# Editing a minibinder against a DUF1795 domain-containing protein

The starting design was a helical, 73-residue minibinder lying across the helices, strands and loops of a DUF1795 domain-containing protein from Acidobacteriota.

Target: MEDALRPSDHRRWTLRGLFRSIPMWIVPFPLLYFLVLSWGTVGDPIMALWWHVRHGNYASFNGHSFRLPLLWRSTNPDRGEIFRLSHSVQLNIDHAVGGIRNAQQAEAFQRQILATYGRGVEEGRFSLETIRAHDLSFLCVHENSAQPWALYLCVVPGTDWQIGLTGGQAGLDDARRILASAR

Starting design: DEEREAILAELREIMEAGPEALRRDPDADGDEFLERFQKLREAIPDDPEARRLYLRLMSAVINHARRRFLRRQ

Here is the predicted structure of the unmutated complex.
């Protein structure tokens, strides 16, 4: 009758046996299953962190670079850029059908866009903003609305660029920061 | 519900015909189309599909306005 230790020694051995009976290669499967189940919530932040590790915080478009905040990433490095925070909040920069020559023409276009959407700035429904970065000026109109489909449109004099924001107010401050970082 | 589906059906109808018609004729005034667009804007339900369709329609409207603007410059 050799009970080397008290009954707690049997619990100690049982716990050690449990830990030893779990092969290390099995551990990833519960983590993967949890990750798959939660991917809709944590996928975008994880991809953003990975993107920043691989690309050094900067994305490019048409020879210019933009600094992305930590949780943002570029999803299309080869062509028109889509900067993504989440499945519902994205900033896109594309080449439009034609270029806008100067600030006066950009302002005239903004007035036409506002007319398409009805009443404009005077009712407080829209705000106009100019974001200056290096030699670029982003002339932006955005809708003062909590709705995710609120209008956000920027044009850049001297280019054929067109900027849009999906997600409304949720991405507005970050969009300003990204555009202001342009070089 | 039934009201949501009616709005979604209208959005799908406009998305099938509207952007392509605007692309074919850059000078199309599209007053009726724009009026429908503005009206839909006020009635969009809080639904992911409706939101997605509306955003695509908004992009088409903006691109049409830009094409028309540049032709008149």
């Amino acid at each position: 009758m050799e009970d080397a230790l008290r009954p707690s020694d049997h619990r100690r051995w049982t716990l050690r046996g449990l830990f030893r009976s779990i092969p290390m290669w099995i551990v990833p499967f519960p983590l993967l299953y949890f990750l798959v189940l939660s991917w809709g919530t944590v996928g975008d932040p994880i991809m953003a962190l990975w993107w920043h590790v691989r690309h050094g915080n900067y994305a490019s478009f048409n020879g210019h670079s933009f600094r992305l905040p930590l949780l943002w990433r570029s999803t299309n490095p080869d062509r028109g850029e889509i900067f993504r925070l989440s499945h519902s909040v994205q900033l896109n920069i594309d080449h439009a059908v034609g270029g806008i020559r100067n600030a006066q023409q950009a302002e005239a276009f903004q007035r036409q866009i506002l007319a398409t959407y009805g009443r404009g700035v005077e009712e407080g429904r829209f705000s106009l903003e100019t974001i200056r970065a290096h030699d670029l000026s982003f002339l932006c109109v955005h809708e003062n609305s909590a709705q995710p489909w609120a209008l956000y449109l920027c044009v850049v004099p001297g280019t054929d660029w067109q900027i849009g924001l999906t997600g409304g107010q949720a991405g507005l401050d970050d969009a300003r920061r990204i555009l202001a970082s342009a070089r | 519900d039934e009201e949501r589906e009616a709005i979604l059906a209208e959005l799908r109808e406009i998305m099938e015909a509207g952007p392509e018609a605007l692309r074919r004729d850059p000078d199309a005034d599209g007053d009726e189309f724009l009026e429908r667009f503005q009206k839909l804007r006020e009635a969009i339900p809080d639904d992911p599909e409706a939101r997605r369709l509306y955003l695509r329609l908004m992009s088409a409207v903006i691109n049409h306005a830009r094409r028309r603007f540049l032709r008149r410059q």

Binder helix 3 supplied most of the interface, running from target W149, past I113 and L153, to F109. Helix 2 added contacts at target T116 and Y117. All structures and all effects on binding were computed, not measured. Each variant was made from the working design, meaning the best so far.

## 1. R41Y/I62Y/R66W

Binder R41 formed a salt bridge with target E143, I62 touched target I113 and L153, and R66 hydrogen-bonded to target G98 and Q162. Together the edits sharply lowered predicted affinity and were dropped. No reliable pose emerged; three new rings may have crowded the interface.

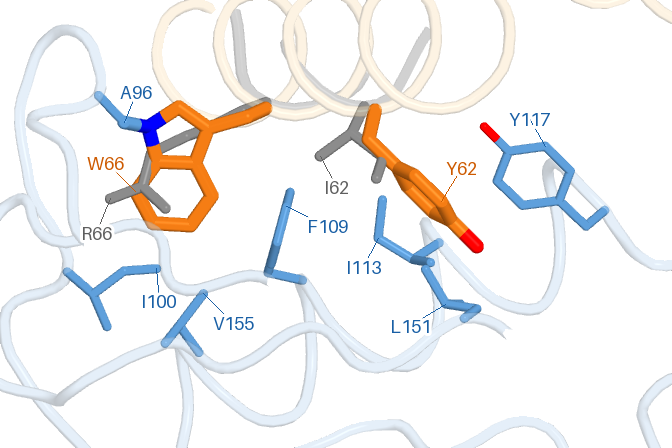
R66W and I62Y near target I100, F109 and I113, with old side chains gray, new ones orange and target residues blue. The close-ups each come from a single predicted structure, whose polar contacts are dashed; a bond that most other predictions lack is treated as absent in the text.

## 2. E42S/R66S/R67E

Binder E42 had no steady partner, R66 lay against target A96, I100 and F109, and R67 against target V97. The predicted outcome was a large loss of affinity. The binder's placement was uncertain, but serine probably lacked the reach for R66's contacts.

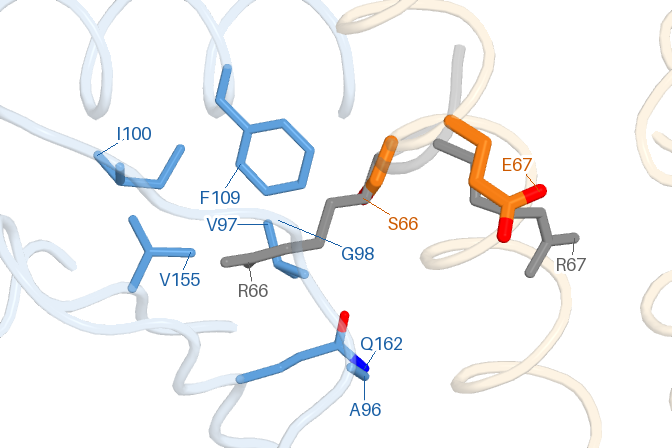
R66S and R67E beside target V97, G98 and Q162.

## 3. R51F/R67Q/F69L

Binder R51 touched target P148 and W149, R67 touched target V97, and F69 rested among target Q105, A108, F109 and Q112. Affinity was estimated to be far below the working design's. No dependable contacts resulted, though leucine may have covered the target helix less fully than phenylalanine.

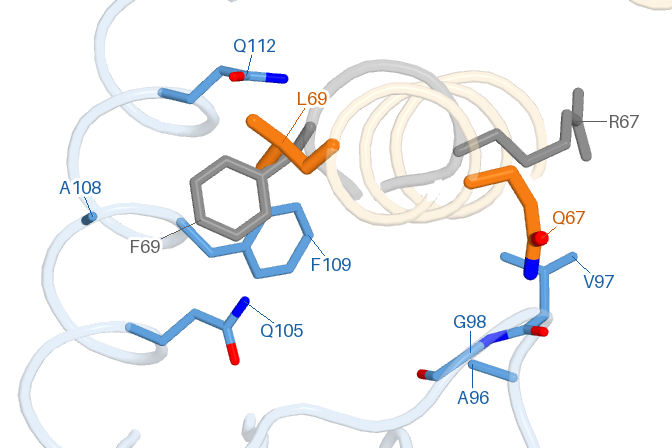
F69L and R67Q, laid onto the working design's pose, near target V97, F109 and Q112.

## 4. P45H/R66Q/F69Y

Binder loop residue P45 grazed target W149, while R66 and F69 both contacted target F109. Modeling suggested much looser binding. The pose was unresolved, so the lost charge, added hydroxyl and altered loop all remained possible causes.

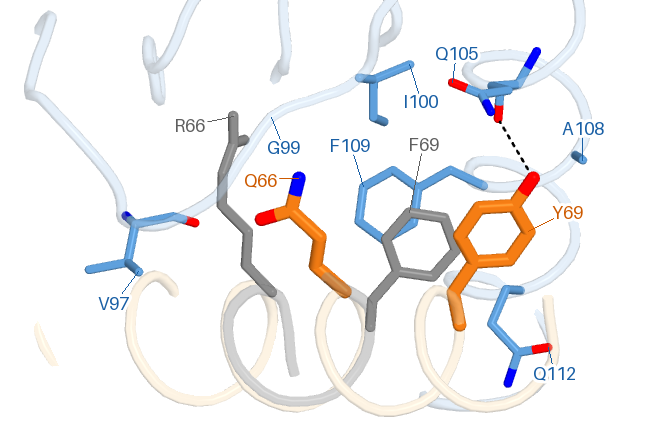
R66Q and F69Y beside target I100, Q105 and F109.

## 5. Q38S/F69Q/L70T

Binder Q38 hydrogen-bonded to the backbone of target T116, F69 covered the target helix around F109, and L70 touched target G98. These edits greatly reduced predicted affinity. The binder could not be placed reliably, perhaps because the end of helix 3 lost hydrophobic surface.

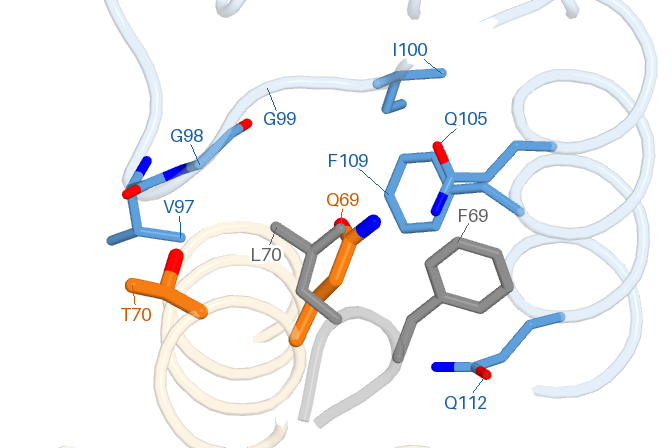
F69Q and L70T, overlaid on the working design's pose, near target G98, F109 and Q112.

## 6. V61G/I62L/Q73L

Binder V61 and Q73 only brushed target T116 and Q105, respectively, whereas I62 sat against target I113 and L153. A large affinity loss was predicted. No trustworthy pose explained it, although glycine may have destabilized helix 3.

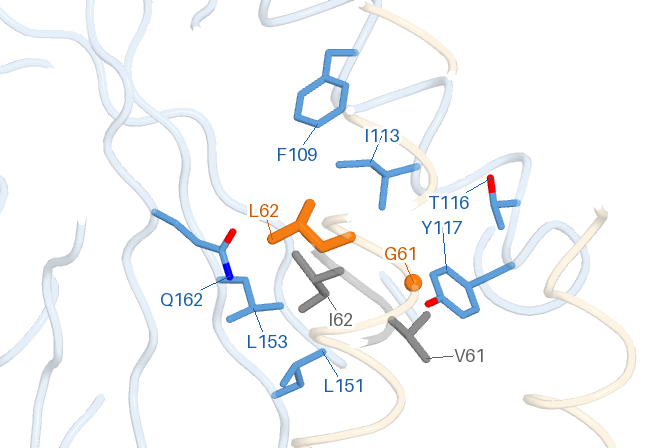
I62L and V61G near target I113, T116 and L153.

## 7. R41I/L55F/L70D

Binder R41 contacted target Y117 and E143, L55 touched target W149, and L70 touched target G98. Estimated affinity fell far short of the working design's. The geometry was uncertain; placing a charged aspartate at a nonpolar contact was one plausible cost.

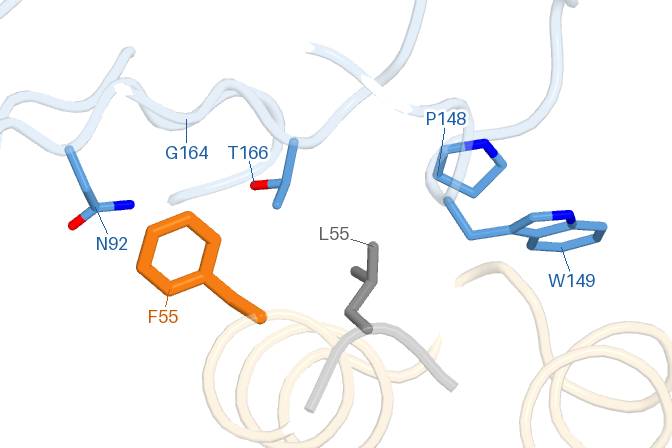
L55F near target N92, W149 and T166.

## 8. I62R/A65Q/F69N

Binder I62 and F69 lay against target I113 and F109, among others, and the A65 backbone hydrogen-bonded to target Q112. The model indicated greatly weakened binding. It gave no convincing pose, and the charged or polar replacements probably suited this hydrophobic surface poorly.

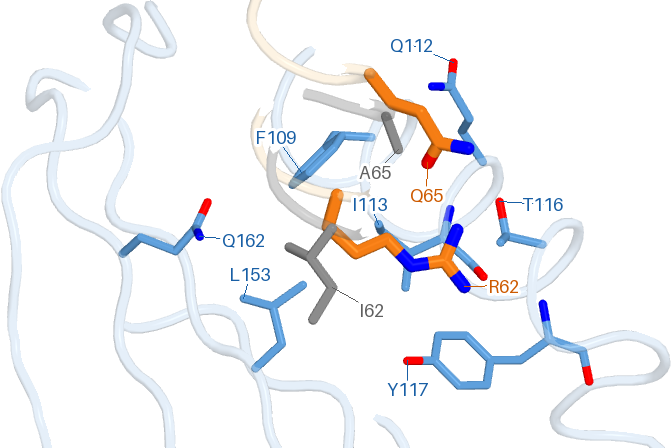
I62R and A65Q, laid onto the working design's pose, near target Q112, I113 and L153.

## 9. V61A/I62L/R66S

Binder V61 skimmed target T116, I62 met target I113 and L153, and R66 bonded to target G98 and Q162. The combination cut predicted affinity steeply and left the pose in doubt. I62L and R66S had each now appeared in two poor variants, but neither was tested alone.

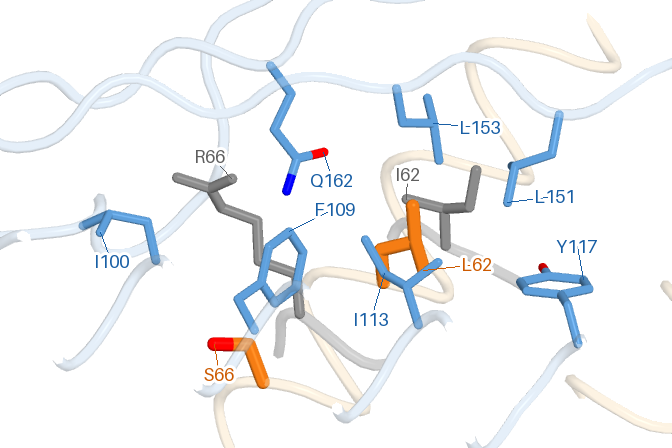
R66S and I62L near target F109, L153 and Q162.

## 10. Q38R/M58D/A65K

Binder Q38 and A65 hydrogen-bonded to target T116 and Q112, respectively, and M58 rested on target Y117 and L151. The prediction was a severe loss of affinity. New contacts could not be assigned, but burying aspartate against a ring and a leucine was probably costly.

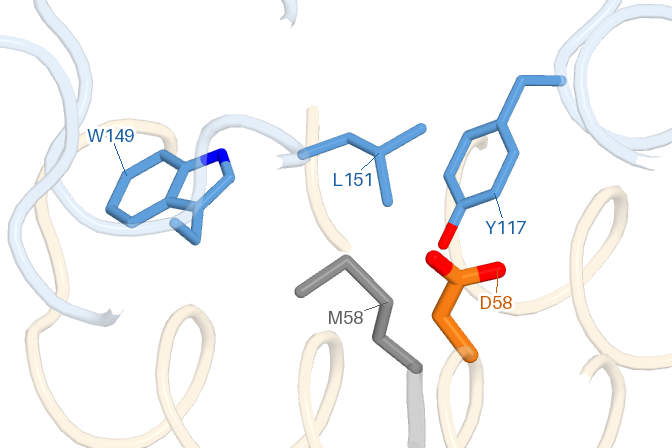
M58D, overlaid on the working design's pose, beside target Y117, W149 and L151.

## 11. M58W/I62F/R66W

Along helix 3, binder M58, I62 and R66 spanned target Y117, L153 and F109. Affinity was estimated to be much lower than the working design's.

Binder W58 kept target L151 but lost Y117, and F62 traded target I113 for F109 and Q162. W66 lay along the target's A96–I100 loop and bonded to its V97 backbone, but lacked arginine's bonds to target G98 and Q162. The added bulk apparently did not make up for these losses.

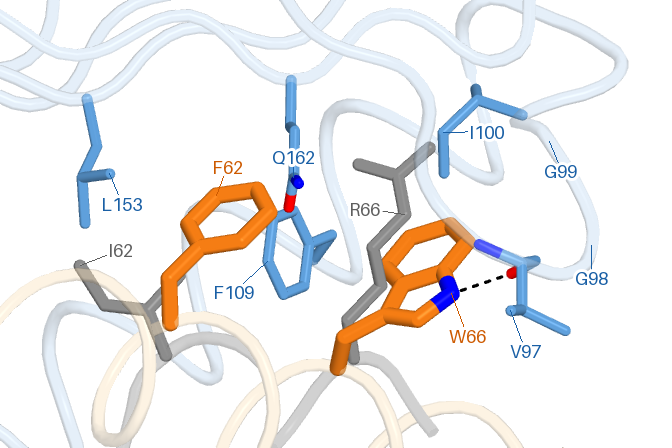
R66W and I62F among target V97, F109, L153 and Q162.

## 12. F37L/M58K/I62S

Binder F37 and M58 shared target Y117, and I62 contacted target I113 and L153. Modeling pointed to far weaker binding. No pose was well supported; lysine and serine plausibly eroded the interface's hydrophobic center.

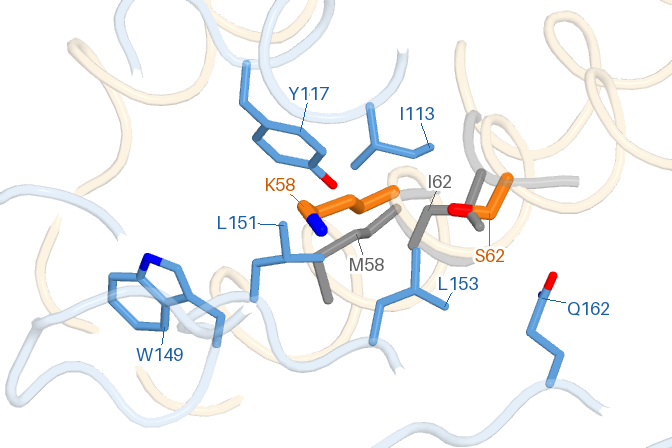
M58K and I62S, laid onto the working design's pose, near target I113, Y117 and L151.

## 13. Q38T/L55F/R66P

Binder Q38 bonded to target T116, L55 touched target W149, and R66 engaged target G98 and Q162. The edits strongly lowered predicted affinity, so the starting sequence remained the working design. Placement was unreliable, but proline could both distort helix 3 and remove arginine's hydrogen bonds.

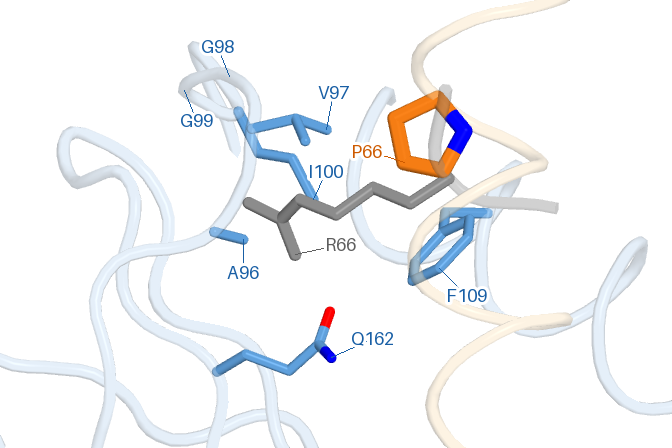
R66P, overlaid on the working design's pose, near target G98, I100 and Q162.

## 14. Q38Y/R41A/I62F

Binder Q38 bonded to target T116, and I62 touched target I113 and L153. R41 paired with target E143 but also lay near the like-charged target R125. The predicted outcome was a gain of affinity, and this variant became the working design.

The pose shifted. Binder F37, Y38 and A41 gathered on target W149, while F62 retained target I113 and L153. Binder D29 and R51 gained hydrogen bonds to target Y117 and S88, respectively, and I44 and M58 lost their packing. Relieved repulsion and new aromatic contacts may have helped, but no single edit could be credited.

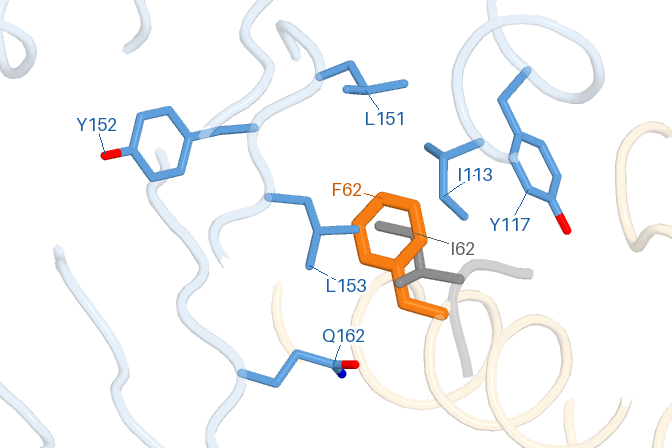
I62F among target I113, Y117, L151 and L153.

## 15. F37M/E42N/F69Y

Binder F37 rested on target W149, E42 grazed it, and F69 contacted target Q105, A108, F109 and Q112. Estimated affinity was far below the working design's, and the edits were discarded.

Binder M37 had no steady contact, N42 made only glancing ones, and Y69 kept only target Q112. Binder Y38 also lost target W149, and D29 lost its bond to target Y117. Weaker packing at both ends of the interface likely outweighed the contacts gained elsewhere.

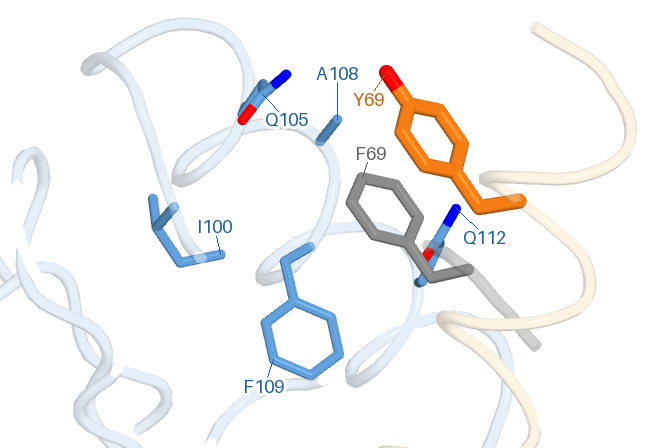
F69Y beside target Q105, A108, F109 and Q112.

## 16. P48Y/A50V/S59H

In helix 3, binder P48 brushed target H87, A50 touched target W149, and the S59 backbone bonded to target Q162. The modeled complex suggested tighter binding, and the edits were kept.

Binder Y48 reached target R84, H87 and Q90, and V50 retained target W149. H59 kept the backbone bond, lay against target D94, and added hydrogen bonds to target Q162 and the H95 backbone. Binder D29 gained a salt bridge with target R119, and D46 met target S88, although R66 lost its packing against target G98. Broader coverage of the target's strands probably contributed, but the edits were not separated.

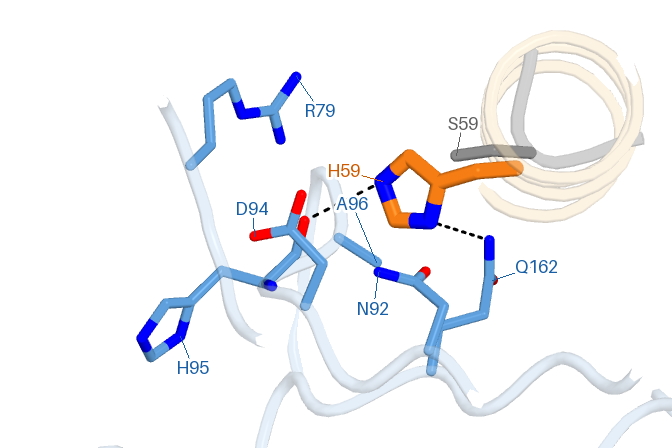
S59H near target D94, H95 and Q162.

## The best design and what the target favored

The best design carried Q38Y/R41A/P48Y/A50V/S59H/I62F. It had a confidently modeled interface and was predicted to bind far better than the start.

Final design: DEEREAILAELREIMEAGPEALRRDPDADGDEFLERFYKLAEAIPDDYEVRRLYLRLMHAVFNHARRRFLRRQ

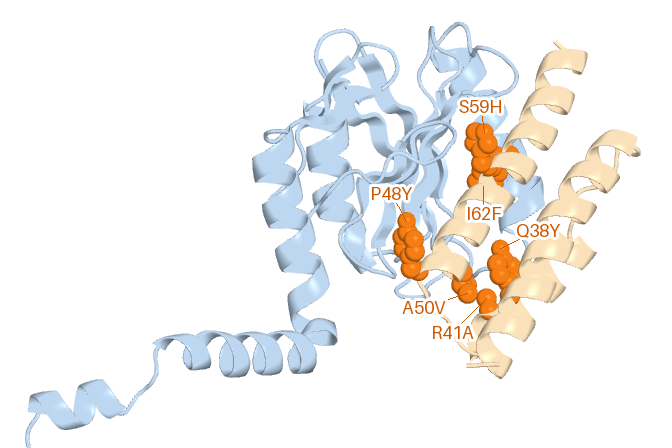
The final complex, with the target pale blue, the binder pale orange and side chains that differ from the start as orange spheres.

The predictions favored a helix with hydrophobic anchors: binder F62 against target I113, Y117, L151 and L153, and binder F69 against the target helix around F109. Between them, binder R66 combined packing with hydrogen bonds to target G98, W161 and Q162. Every variant replacing R66 or F69 fared far worse, although each also carried other edits.

The favored design also surrounded target W149 with binder Y38, A41, V50, R51 and Y54, mixing rings, small nonpolar residues and a long side chain. Binder Y48, L55 and the hydrogen-bonding H59 covered the target's strands, while acidic D29 and D31 paired with target R119. The original salt bridge at binder position 41 proved dispensable.

With the same caution about combined edits, the predictions argued against charge at binder position 58, polar residues at 62 or 70, glycine or proline in the middle of helix 3, and even the modest change to tyrosine at 69.